Scientist: A loop tryptophan stands out at this site on the target, a DUF2750 domain-containing protein from Rickettsiella. We start from an 80-residue minibinder.

Target: MIVKCNKIISPVTKEDLGDKSLWLVKGNKYVILALDWSSKDGIEAYIQTEHYKEPRFISLNGFEFISQMIPSSWAIKIQELGDEKIITMLPASWSHDGFFEDVENQELKAIELFNKEVEQIYREESII

Starting binder: GRFTRKSLLEAIRSGKAEEYFNRIESLVKKYKNSKDPEIRKLAKQIEEIIKRIKAKGKDAPGSDWDQLFFLLAKFQDAIN

This is the structural model for those sequences.
Amino acid sequence: MIVKCNKIISPVTKEDLGDKSLWLVKGNKYVILALDWSSKDGIEAYIQTEHYKEPRFISLNGFEFISQMIPSSWAIKIQELGDEKIITMLPASWSHDGFFEDVENQELKAIELFNKEVEQIYREESII
Amino acid sequence: GRFTRKSLLEAIRSGKAEEYFNRIESLVKKYKNSKDPEIRKLAKQIEEIIKRIKAKGKDAPGSDWDQLFFLLAKFQDAIN
Repeated sequence: MIVKCNKIISPVTKEDLGDKSLWLVKGNKYVILALDWSSKDGIEAYIQTEHYKEPRFISLNGFEFISQMIPSSWAIKIQELGDEKIITMLPASWSHDGFFEDVENQELKAIELFNKEVEQIYREESII
Repeated sequence: GRFTRKSLLEAIRSGKAEEYFNRIESLVKKYKNSKDPEIRKLAKQIEEIIKRIKAKGKDAPGSDWDQLFFLLAKFQDAIN
């Protein structure tokens, strides 16, 4: 699954940042590693952004889908947090609670699972 | 935890942005004299961008917030 950045919408001010983002470049394509839907925040994608080593969740406001191919490793995770419903599509090996925290904390097994699934998704999109 | 884009947005939505800034400023002050020149530079840049956002208030452009999020991400990785 691949998206193209047509506009860079500030989550705070809702304005188009144009060339003034350090995370994204207008016109660039990004591979979606996970997809998140929230009743409160809408659609977000887990992508490798510019000038930063780790992927992060970014709003898809101002993005266009180039490829809607679903990665073969994805599973669906459904959560309810109070009155908020969250649907996440992500590699099955990432679906356990605390996985993204373990990656941020440099846990060896979490890093191995992370890199394996990223590489597989990039191969399926013919990036590598 | 970490100071993330989502946690800052939640602080803004709940009217707690000033308290959240105070916590960030306290953290970066601990590293103003770090032996790592990159950590010192990031700490200074974070203090400067927070001052700029506070001075502009509601008129702070989205690019100032984008810079804050980016610098915080890099800083927290560098000190971890």

Colleague: That is target Trp23, beside the binder's fourth helix. All structures and binding effects here are predictions from modelled interfaces, not measurements. Each mutant alters the binder and is compared with the reference, the best design so far.

Scientist: What about R5M with K74L? Arg5 touches target Pro11 and pairs with Glu44; Lys74 lies against target Tyr52.

Colleague: Predicted affinity is higher, and this becomes the reference. Met5 gives up the salt bridge but covers target Pro11 and Val12, while Leu74 stays on Tyr52. Both plausibly suit these nonpolar surfaces, though their contributions cannot be separated.

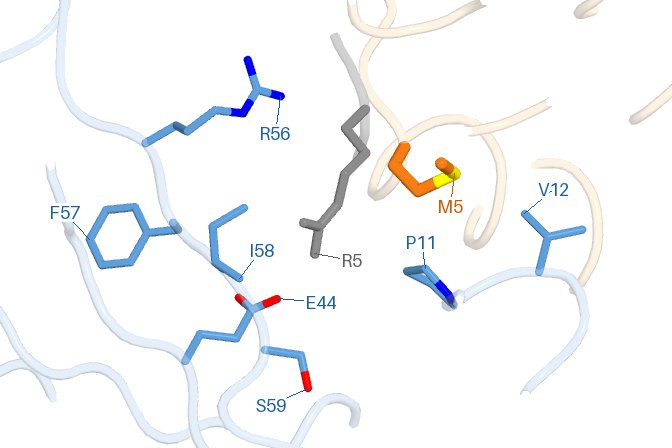
R5M near target Pro11, Val12 and Glu44, with the old side chain gray, the new orange and the target blue. The close-ups each come from a single predicted structure, whose polar contacts are dashed; the text counts only contacts that most of the models share.

Scientist: And G62R with L74Y? Gly62 makes a backbone hydrogen bond to target Glu15, and Leu74 rests on Tyr52.

Colleague: The mutant is far less likely to bind, by the model, and has no reliable pose. Either larger side chain might crowd the interface.

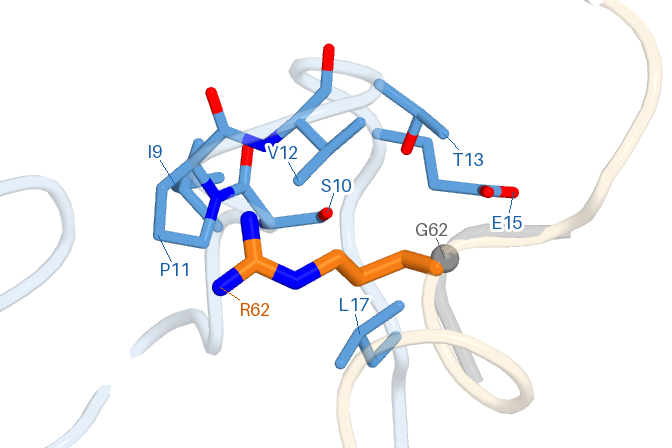
G62R, overlaid on the reference pose, near target Thr13, Glu15 and Leu17.

Scientist: R2H and K6A? Arg2 forms a salt bridge with target Glu104, and Lys6 with Asp41 and Glu44.

Colleague: The pair is computed to be strongly unfavorable. No dependable pose emerges, perhaps because both substitutions remove positive charge facing acidic residues.

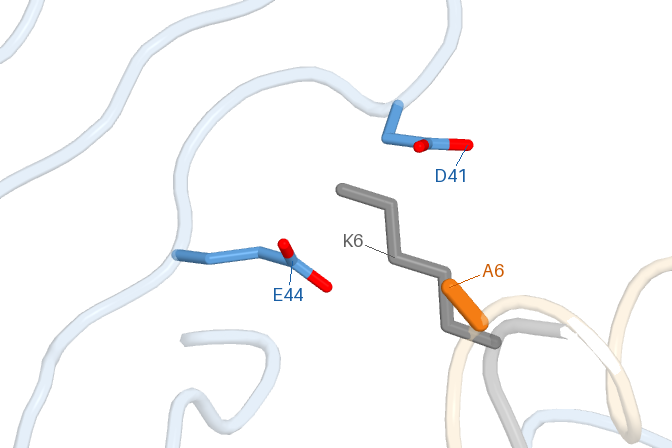
K6A, overlaid on the reference pose, beside target Asp41 and Glu44.

Scientist: Suppose K6L replaces that same lysine, alongside T4V, where Thr4 grazes target Arg56?

Colleague: Predicted affinity is much lower. Neither new residue holds a steady contact, and binder Met5 shifts from target Pro11 and Val12 to Arg56. Both mutants lacking Lys6 suggest its charge matters, though neither isolates it.

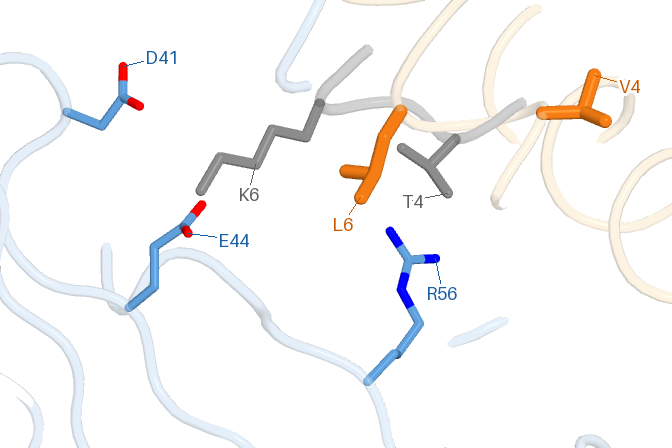
K6L and T4V with target Asp41, Glu44 and Arg56.

Scientist: L74A with D77H? Both old residues touch target Tyr52; Asp77 also hydrogen-bonds to it and pairs with Lys53.

Colleague: By the model, binding is far less likely. The pose is uncertain, but alanine would cover less of the ring and histidine lacks aspartate's negative charge.

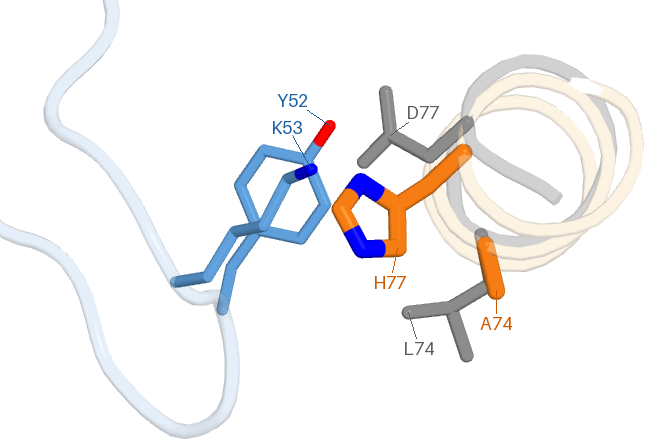
D77H and L74A, overlaid on the reference pose, beside target Tyr52 and Lys53.

Scientist: E10R and N80Q? Glu10 sits near the like-charged target Asp41, and Asn80 just brushes Glu104.

Colleague: This is computed to be favorable and becomes the reference. Arg10 lies on target Leu81 and pairs with Glu84, while Gln80 hydrogen-bonds to the Glu104 backbone. Binder Arg13 also gains target Lys40 and Glu84. Better charge matching and glutamine's longer reach may both help.

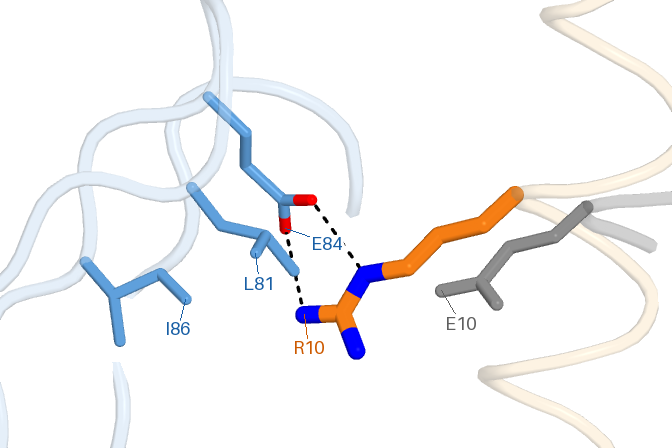
E10R beside target Leu81, Glu84 and Ile86.

Scientist: D66Y with Q80H? Asp66 touches target Leu17 and hydrogen-bonds to Ser21 and the Leu22 backbone; Gln80 has its new backbone bond.

Colleague: Predicted affinity is far lower, with no trustworthy pose. A bulky tyrosine probably cannot reproduce aspartate's compact hydrogen bonding, though His80 may contribute.

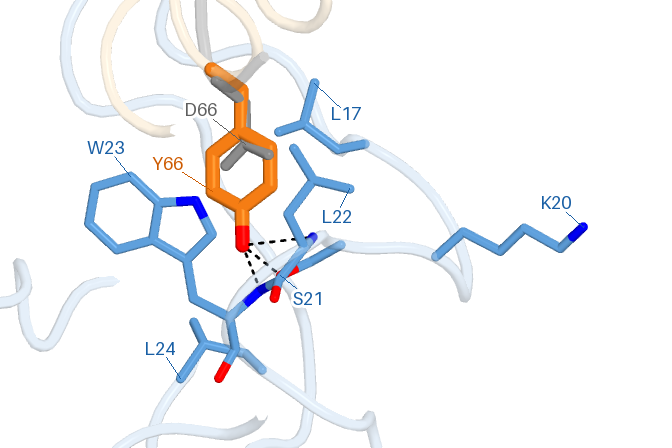
D66Y near target Leu17, Ser21, Leu22 and Trp23.

Scientist: How do L9I and Q67F fare? Leu9 covers target Pro11 and Val12, and Gln67 touches Leu22.

Colleague: They make binding less likely, by the model. Phe67 keeps target Leu22, but Ile9 loses Val12, and binder Arg10 and Arg13 lose Leu81 and Glu84, respectively. Isoleucine's branching may shift the first helix.

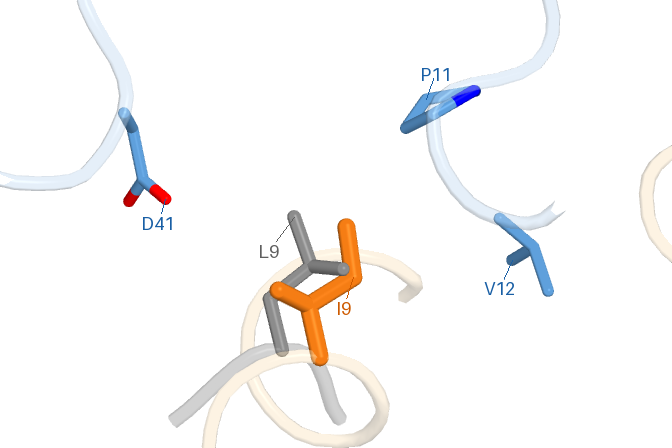
L9I near target Pro11, Val12 and Asp41.

Scientist: R13E with Y20A? Arg13 lies against target Lys40 and bridges to Asp41 and Glu84; binder Tyr20 has no stable target contact.

Colleague: The combination is computed to be unfavorable. Neither new residue engages the target, and binder Met5 loses Pro11 and Val12. Reversing a charge beside an acidic patch is the likely cause, though Ala20 could affect the binder's fold.

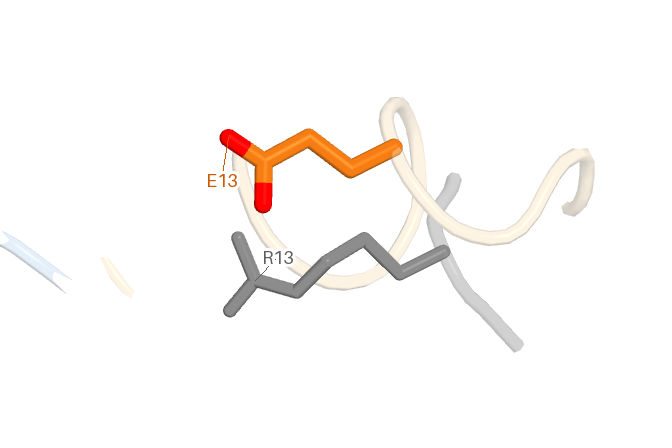
R13E, with the old binder overlaid on the new pose.

Scientist: T4Q and Q67E? Thr4 skims target Arg56, and Gln67 leans on Leu22.

Colleague: Predicted affinity is much lower. Gln4 finds no steady partner, while Glu67 still touches target Leu22. Binder Met5 loses its contacts, and Arg13 nears the like-charged target Lys14. These contacts do not clearly explain so large a drop.

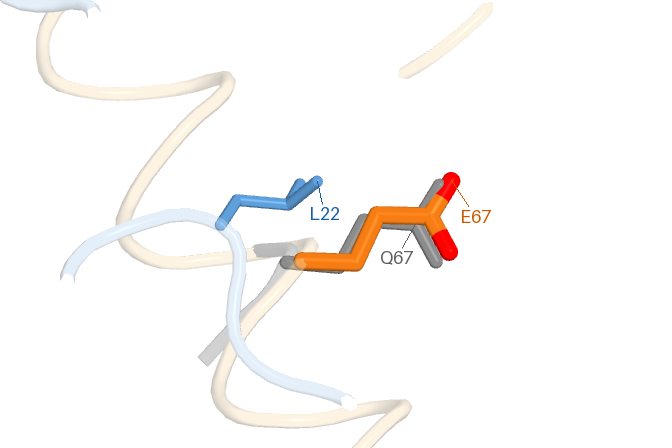
Q67E beside target Leu22.

Scientist: G62L with Q80N? Gly62 hydrogen-bonds to target Glu15, and Gln80 to the Glu104 backbone.

Colleague: This mutant is much less likely to bind, by the model, and its placement is uncertain. Earlier references tolerate Asn80, so suspicion falls on Leu62. As with arginine there, a large side chain may not fit.

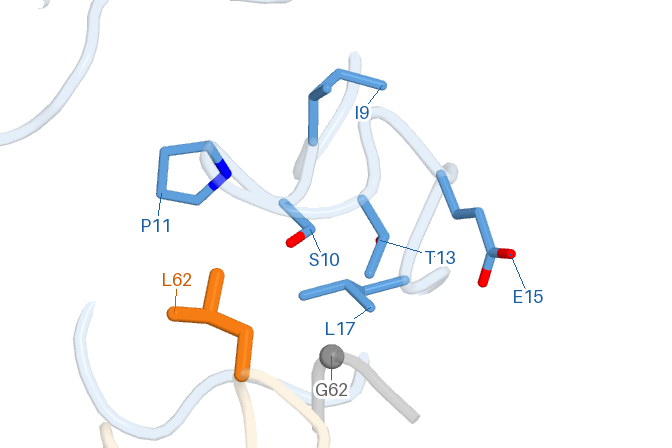
G62L near target Thr13, Glu15 and Leu17.

Scientist: P61V and Q80E? Pro61 barely reaches target Thr13 and Glu15, while Gln80 bonds to Glu104.

Colleague: Together they are computed to be unfavorable. Val61 remains peripheral; Glu80 loses the hydrogen bond and only grazes target Asn105. That loss or a more flexible binder loop could contribute.

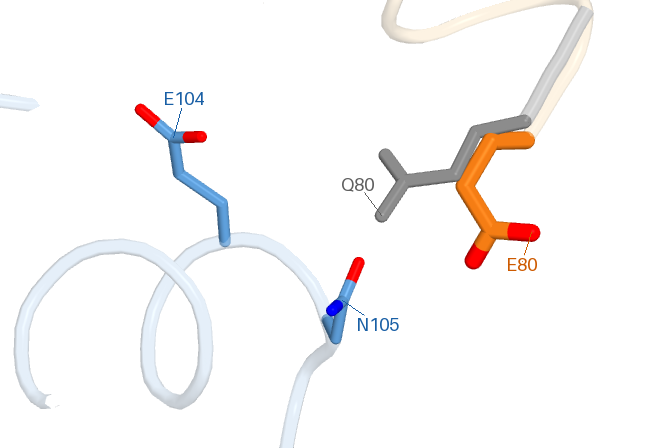
Q80E near target Glu104 and Asn105.

Scientist: S63E with D66T? Ser63 touches target Lys20, and Asp66 holds the Ser21 and Leu22 hydrogen bonds.

Colleague: Predicted affinity falls far lower, and the model settles on no convincing pose. With both threonine and tyrosine faring poorly, aspartate's charge and geometry may matter beyond its size, though neither is tested alone.

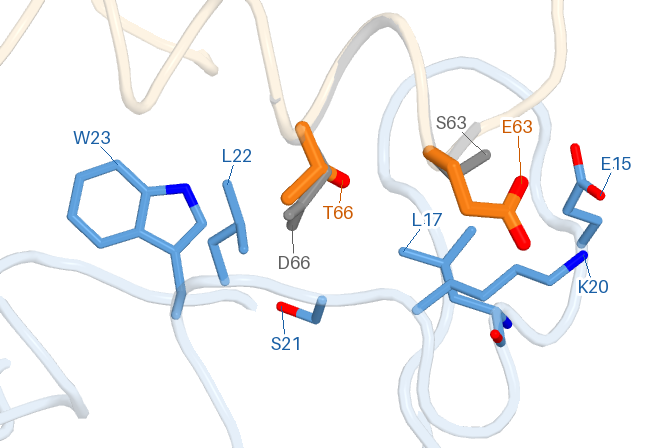
D66T and S63E, overlaid on the reference pose, near target Lys20, Ser21 and Leu22.

Scientist: F70I and Q80R? Phe70 spans target Leu22, Trp23 and His51; Gln80 meets the Glu104 backbone.

Colleague: They are computed to be highly unfavorable. Arg80 gains a salt bridge to target Glu54, but Ile70 loses His51, and binder Ser63 and Gln67 lose their contacts. The broad aromatic ring may help seat the fourth helix.

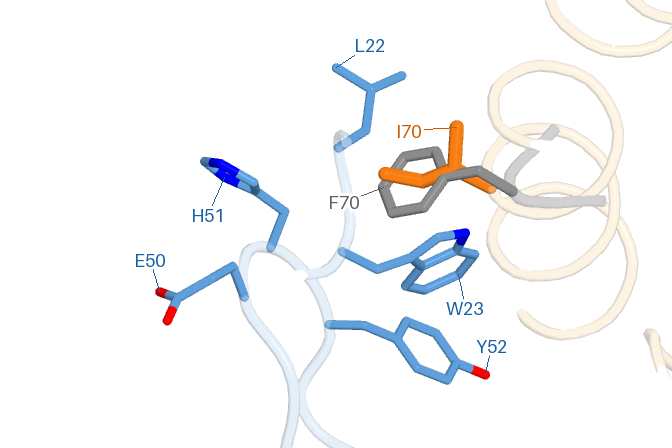
F70I near target Leu22, Trp23 and His51.

Scientist: L9F with A73K? Leu9 sits on target Pro11 and Val12, and Ala73 against Trp23 and Tyr52.

Colleague: Binding becomes far less likely, by the model, with no reliable pose. Phenylalanine may be too bulky, and lysine would push a long, charged chain into space that alanine fits.

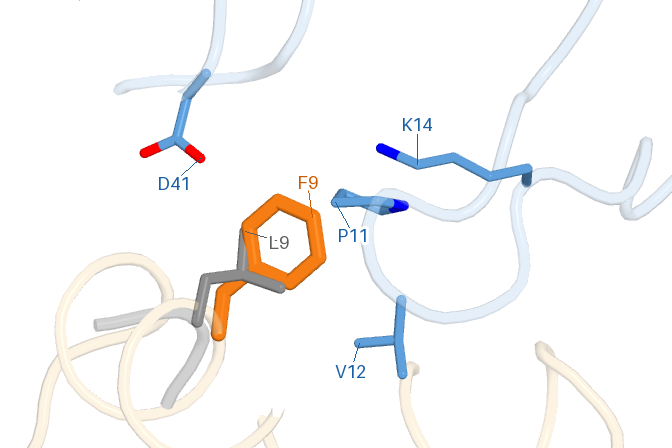
L9F, overlaid on the reference pose, near target Pro11 and Val12.

Scientist: W65Y and Q80D? Trp65 rests on target Val12, and Gln80 hydrogen-bonds to Glu104.

Colleague: Predicted affinity is essentially unchanged, so the reference stays. Tyr65 touches target Val12 and Thr13, Asp80 scarcely reaches Glu104, and binder Asp66 gains a backbone hydrogen bond to Trp23. Either both substitutions are tolerated or their effects cancel.

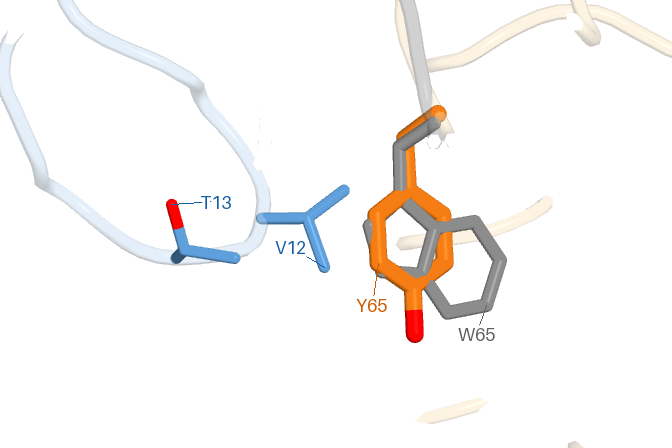
W65Y beside target Val12 and Thr13.

Scientist: Which design comes out best overall?

Colleague: The one carrying R5M, E10R, K74L and N80Q. It is far more likely to bind than the start, by the model, and its interface is confidently predicted.

Final binder: GRFTMKSLLRAIRSGKAEEYFNRIESLVKKYKNSKDPEIRKLAKQIEEIIKRIKAKGKDAPGSDWDQLFFLLALFQDAIQ

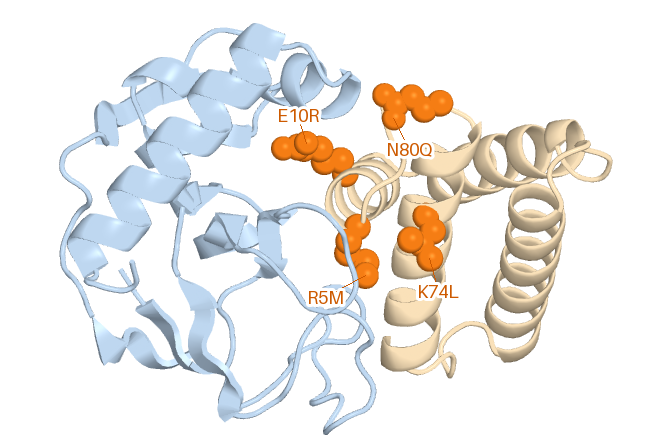
The final complex, target pale blue and binder pale orange, with side chains that differ from the start as orange spheres.

Scientist: So what does this target want from a binder?

Colleague: With the caveat that substitutions come in pairs, the predictions favor nonpolar Met5 and Leu9 over target Pro11 and Val12, with an aromatic at binder position 65 nearby. They favor positive Lys6, Arg10 and Arg13 facing the target's acidic Asp41, Glu44 and Glu84, and Arg2 and Gln80 beside its Glu104.

On the fourth helix, they favor tiny Gly62, hydrogen-bonding Asp66 at target Ser21 and Leu22, and aromatic Phe70 and small Ala73 against Trp23. Leu74 covers target Tyr52, while Asp77 engages Tyr52 and Lys53. They disfavor added bulk at binder positions 62 and 73, a reshaped side chain at 9, replacing Asp66 or Phe70, and removing positive charge opposite the acidic patch.